The target is a KH_dom_type_1 domain-containing protein from Gongylonema pulchrum.

Target sequence: MGLLPSGGFLFKTSLNLVRRILSPGSKLLKLIGEDVKFEITCGFNGRIWIKGLNIRETIAVYRIIRDSEFIAEPDIPILVDKQIRQLRGFPVDNEMNI

Starting nanobody, numbered sequentially along its chain: QVQLVESGGGLVQAGDSLRLSCAASGRTDSLYYMAWFRQAPGKEREFVAAINWDDGSTYYADSVRGRFTISKDNAKNTVNLRMNSLKSEDTAIYYCAASGLRITIGRFRPDLFSYWGQGTQVTVSS

All structures and effects described here are computed, and none has been confirmed by experiment.

The first variant is D111Y, in the nanobody's CDR3, where the aspartate rests against target P24. The swap is predicted to destabilize the complex. The tyrosine variant has no reliable pose, so its contacts cannot be read, though a large ring may fit poorly beside this target loop. The starting design remains the template for further swaps.

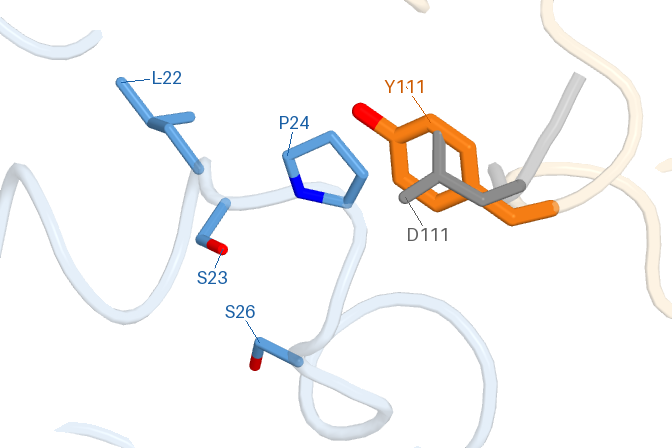
D111Y near target L22, S23, P24 and S26, with the old side chain gray, the new one orange and target residues blue. Throughout, dashed lines are the polar contacts of just the one model drawn; the description keeps to bonds found in a majority of the models.

R102K alters a CDR3 residue that forms backbone hydrogen bonds with target strand residues F38 and I40, and a salt bridge with E39. Predicted affinity is much higher, and this variant becomes the template. Lysine keeps all those interactions, while binder R109 gains contact with target P24 and binder Y32 and T104 lose hydrogen bonds. The slimmer cation may fit better over E39, but the contacts do not account for so large a gain.

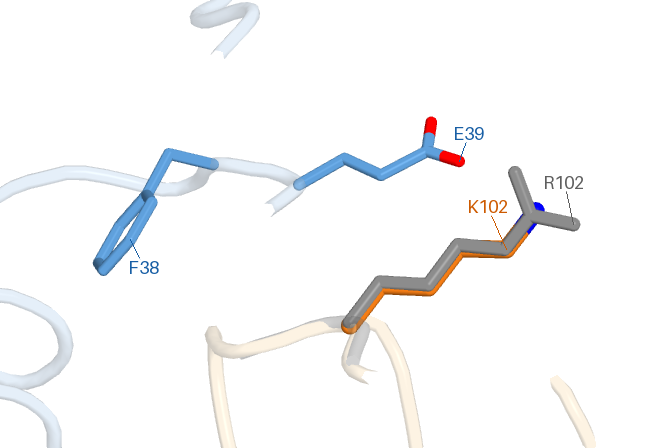
R102K with target F38 and E39.

I103P replaces the next residue, an isoleucine lying against target I40. The modelled interface deteriorates sharply, and no dependable pose emerges. Proline restricts the backbone and probably distorts the stretch of CDR3 that pairs with the target strand. The template is unchanged.

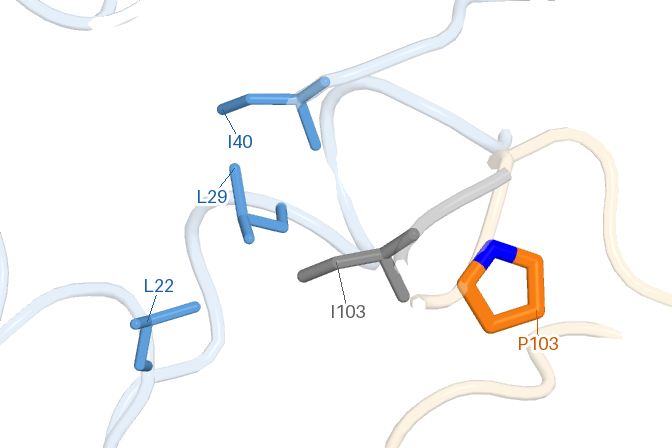
I103P laid onto the earlier design's pose, with target L22, L29 and I40.

L101V+I103V shortens two hydrophobic CDR3 side chains, the leucine touching target L29 and F38 and the isoleucine touching I40. The variant is expected to be a stronger binder, and both swaps are carried forward. V101 still meets F38, V103 only grazes L22, L29 and I40, and binder T104 now hydrogen-bonds to the I40 backbone and to T41. Valine favors extended backbones, so the pair may improve strand pairing, although neither swap is tested alone.

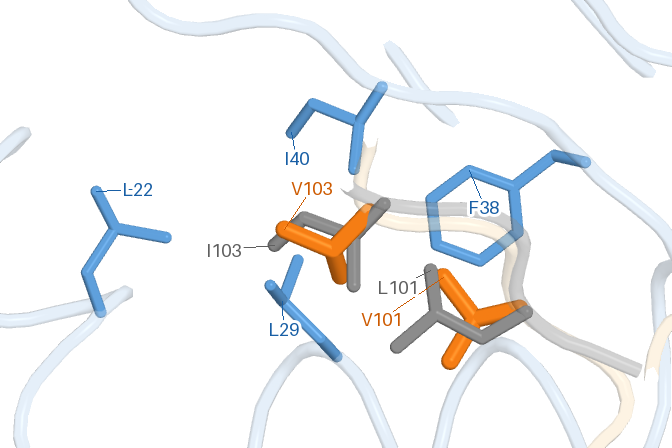
L101V+I103V with target L22, L29, F38 and I40.

In CDR1, S30R replaces a serine that just brushes target K37. Predicted affinity is essentially unchanged, and the template keeps its serine. The arginine forms a salt bridge with target E57 but also approaches target R88, so attraction and repulsion may cancel.

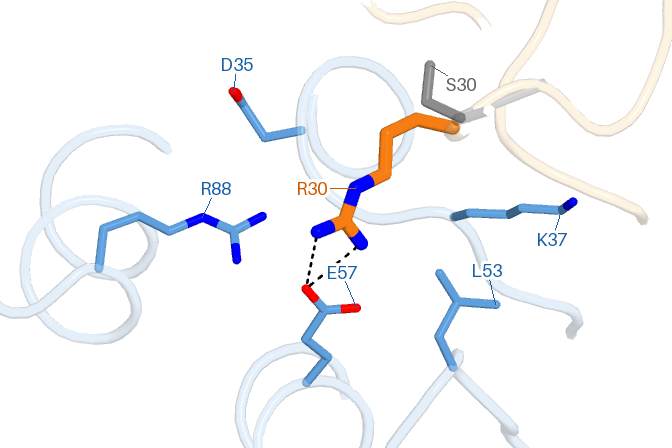
S30R with target D35, K37, L53, E57 and R88.

S30W puts tryptophan in place of the same lightly engaged serine. This variant is expected to be a far weaker binder and is set aside. The ring lies against target E34 and K37, while in CDR3, T104 loses a hydrogen bond to target I40, D111 its contact with P24, and S114 its packing against K30. A rigid, bulky group here may shift the whole nanobody.

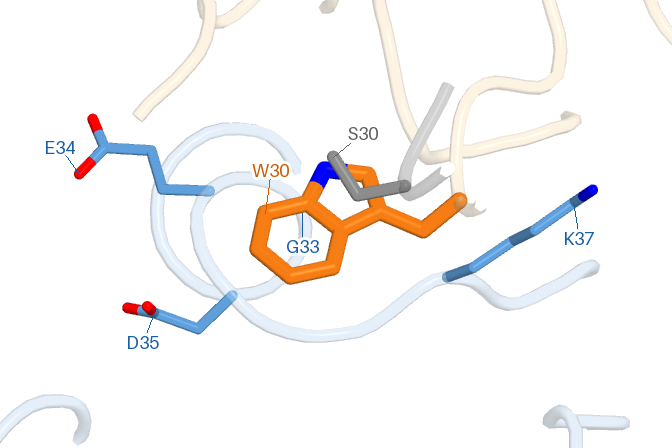
S30W with target G33, E34, D35 and K37.

D54E+S114Y changes two loops. In CDR2, D54 forms a salt bridge with target K37. In CDR3, S114 sits against a target helix, hydrogen-bonding to the K30 backbone and to E34. The pair is predicted to destabilize the complex severely and is dropped. E54 keeps the salt bridge, but Y114 lies against K30 and G33 with neither hydrogen bond, and binder K102 loses its salt bridge to target E39. The tyrosine is the likelier cause, though the two effects are not separated.

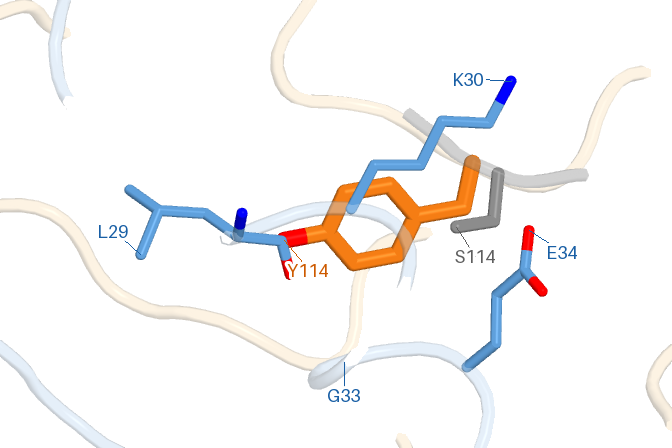
S114Y with target L29, K30, G33 and E34.

Y32L removes a CDR1 ring that covers target K37, F38 and E39. Predicted affinity is lower, so tyrosine stays. Leucine makes only glancing contact with the three residues, which suggests that a broad, flat side chain is better suited to this face of the strand.

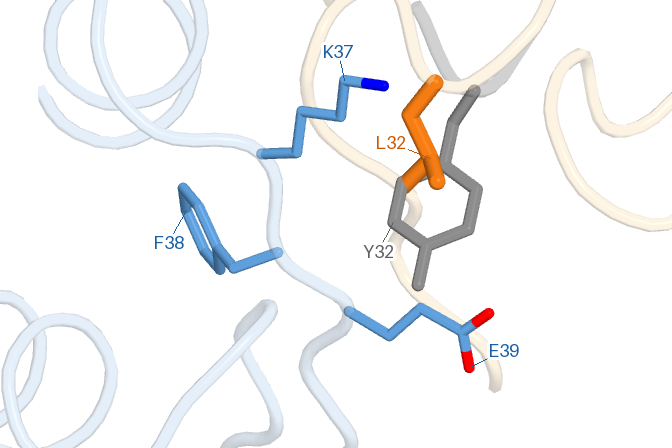
Y32L with target K37, F38 and E39.

D29E lengthens a CDR1 acid that has only marginal contact with target K37. The modelled interface neither improves nor deteriorates appreciably, and the swap is not adopted. Glutamate is just as loosely engaged, so this position seems peripheral.

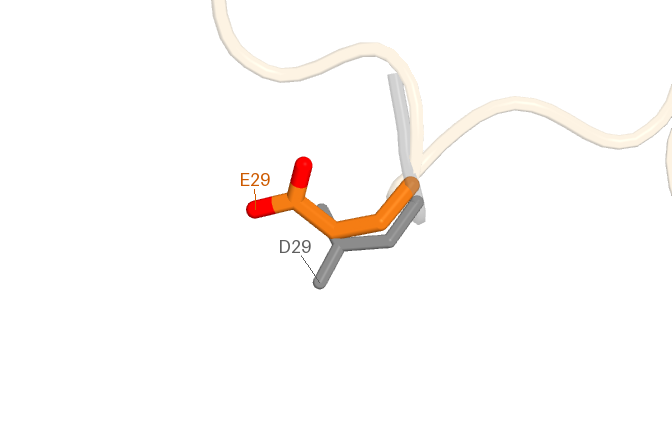
D29E, with no target residue near enough to be drawn.

S114Q changes only the serine that hydrogen-bonds to target K30 and E34. The result is expected to be a weaker binder, and the template stands. Glutamine keeps the bond to the K30 backbone and touches K30, G33 and E34, but loses the bond to E34. Serine's short reach probably places its polar group better against this helix.

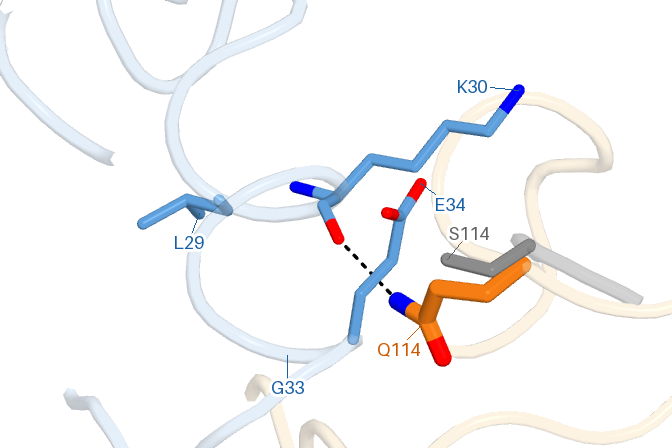
S114Q with target L29, K30, G33 and E34.

G106L adds a side chain at a CDR3 position with no steady target contact. The modelled interface improves, and the variant becomes the template. Leucine settles against target L22, and binder V103, T104 and R109 gain packing with target I40, T41 and P24, respectively, while I105 and D111 each lose a contact. Covering more of the hydrophobic surface at L22 is the likely benefit.

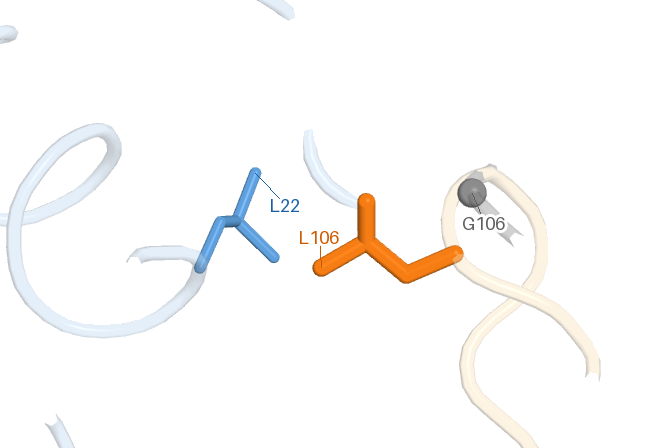
G106L with target L22.

L31Y concerns a CDR1 residue whose backbone hydrogen-bonds to target K37. Predicted affinity falls steeply, and leucine is retained. Tyrosine loses that bond and hardly reaches K37, while binder S114 loses its packing with target K30 and its bond to E34. The leucine side chain may help hold CDR1 in a shape that the larger ring disturbs.

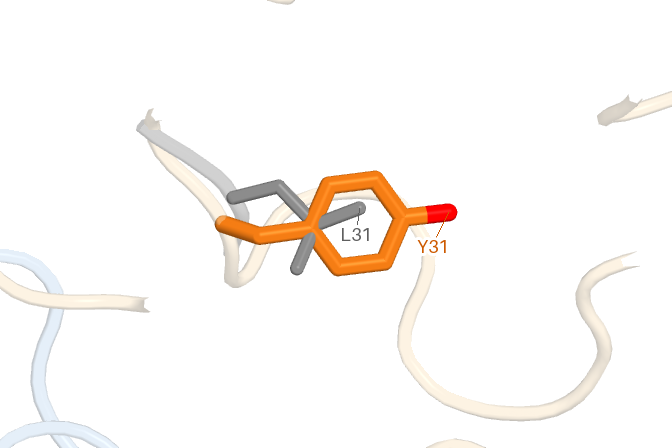
L31Y, with no target residue within drawing range.

S30R+M34V+I105G+R107E combines two CDR1 swaps with two in CDR3. Binder S30 skims target K37, I105 skims L22 and C42, and M34 and R107 have no lasting target contact. Together the swaps are predicted to stabilize the complex, and all four enter the template. R30 now lies against target D35 and hydrogen-bonds to its backbone, still close to R88. The other three make no steady contact and could act through loop shape or overall charge. No single swap can be credited, particularly as S30R alone made no difference on an earlier template.

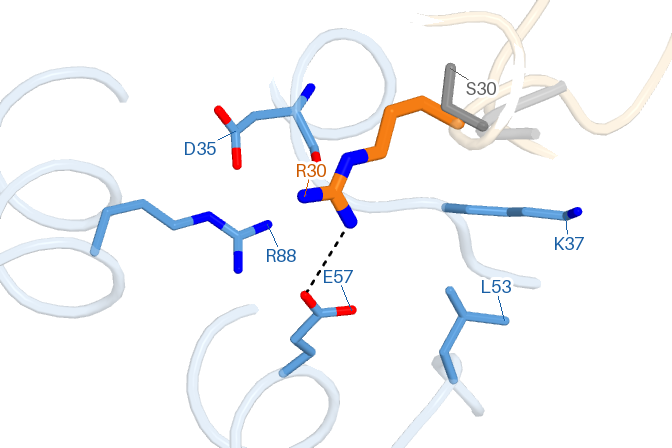
S30R with target D35, K37, L53, E57 and R88.

L112E+S114T alters a CDR3 leucine at the fringe of target K30, along with the serine bonded to K30 and E34. The modelled interface deteriorates markedly, and neither swap is kept. E112 remains at the fringe, T114 touches E34 without either hydrogen bond, and binder R109 loses its hold on target L22 and P24. The threonine's methyl group may misalign its hydroxyl, or the new charge may unsettle the loop.

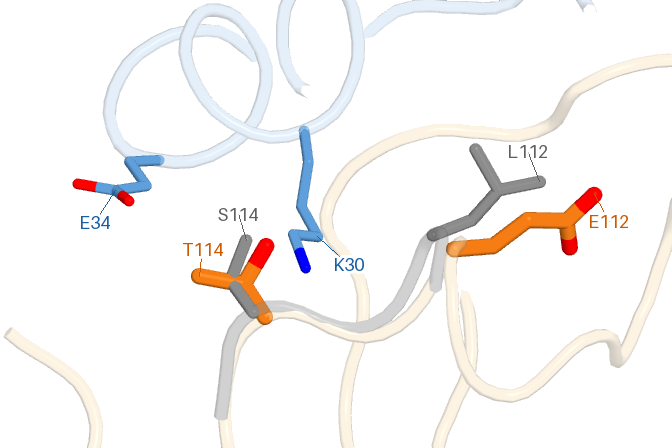
L112E+S114T with target K30 and E34.

G100I replaces the CDR3 glycine whose backbone pairs with that of target F38. The variant is expected to be a much weaker binder and is discarded. Isoleucine presses against target G33 and E34, and its backbone bond to F38 is gone. Some hydrogen bonds form elsewhere, but binder Y32 loses contact with target E39. There appears to be little room for a side chain here.

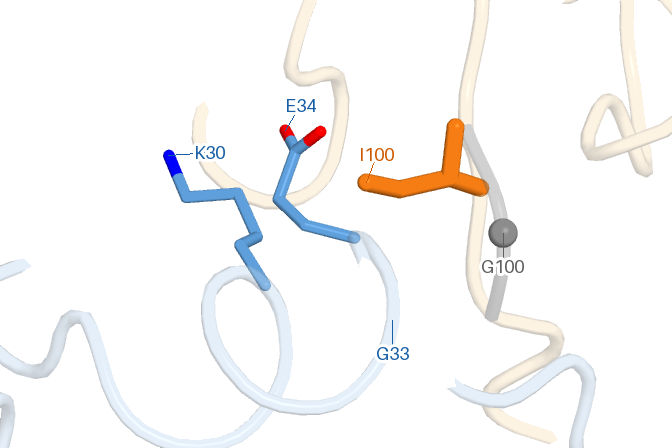
G100I with target K30, G33 and E34.

L31F+G100E+T104N+F113R changes four binder residues. L31 and G100 use their backbones to bond to target K37 and F38, T104 bonds to I40 and T41, and F113 lightly touches K30. Predicted affinity is far lower, leaving the template as it was. F31 and E100 keep their backbone bonds, N104 reaches E39 and T41 but makes one of the two bonds to I40 no longer, and R113 stays marginal. E100 lies against target G33 and E34, so crowding and like-charge repulsion are plausible, but the loss cannot be assigned to one swap.

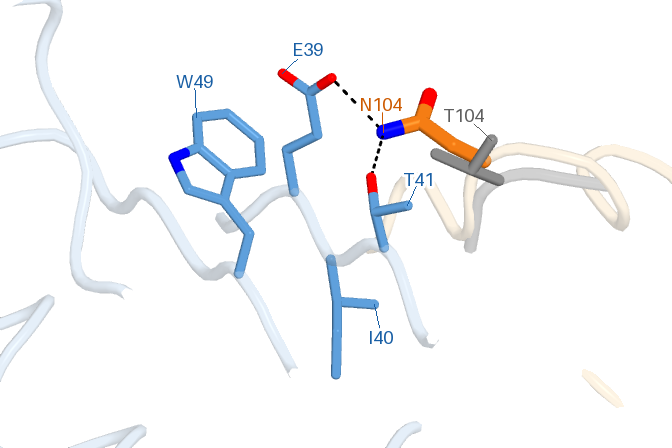
T104N with target E39, I40, T41 and W49.

R30N+D111E replaces the binder arginine bonded to the backbone of target D35 and the aspartate that loosely contacts S23, P24 and K30. Predicted affinity stays about level, and the template is retained. N30 hydrogen-bonds to the backbones of target G33, E34 and K37, and E111 rests against P24. Both positions seem to accept more than one polar residue, unless opposing effects cancel.

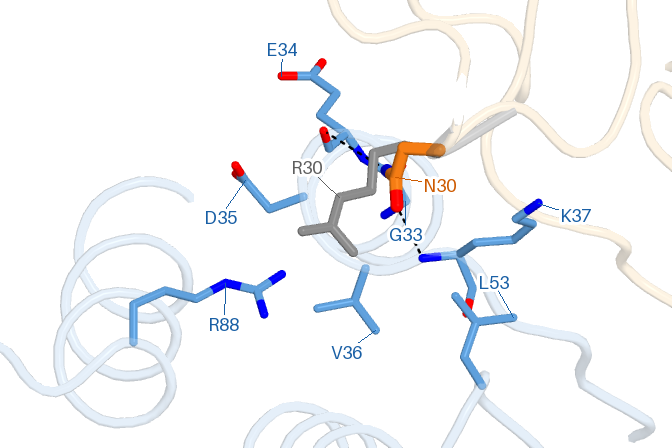
R30N with target G33, E34, D35, V36, K37, L53 and R88.

The best design overall carries S30R+M34V+L101V+R102K+I103V+I105G+G106L+R107E. It has a confidently modelled interface and is expected to be a much stronger binder than the starting nanobody.

Final sequence: QVQLVESGGGLVQAGDSLRLSCAASGRTDRLYYVAWFRQAPGKEREFVAAINWDDGSTYYADSVRGRFTISKDNAKNTVNLRMNSLKSEDTAIYYCAASGVKVTGLEFRPDLFSYWGQGTQVTVSS

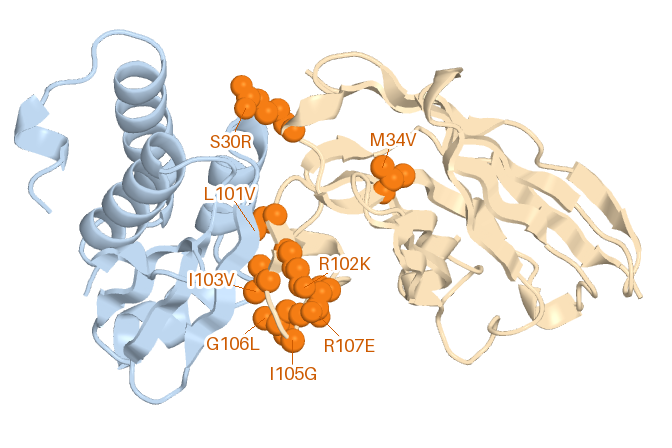
The whole final complex, with the target pale blue, the binder pale orange and side chains that differ from the start as orange spheres.

The predictions favor a binder whose CDR3 pairs with the target strand from F38 to T41 through the backbones of positions 100, 102 and 104. Along that stretch they favor glycine at 100, lysine at 102 opposite target E39, and valines at 101 and 103, as a pair, against target F38, L29 and I40. Threonine at 104 supplies hydrogen bonds to target I40 and T41, and leucine at 106 covers target L22.

Around this core, the preferred models have a small serine hydroxyl at binder 114 against target K30 and E34, leucine at 31, and an aromatic ring at 32 lying over the strand. Binder D54 pairs with target K37 and binder R109 holds the L22 to P24 region, although neither is varied alone. Binder positions 29, 30 and 111 tolerate some polar alternatives. The predictions disfavor proline within the paired strand, a bulky side chain at 100, anything tried that is larger than serine at 114, and large aromatic rings at 30, 31 or 111.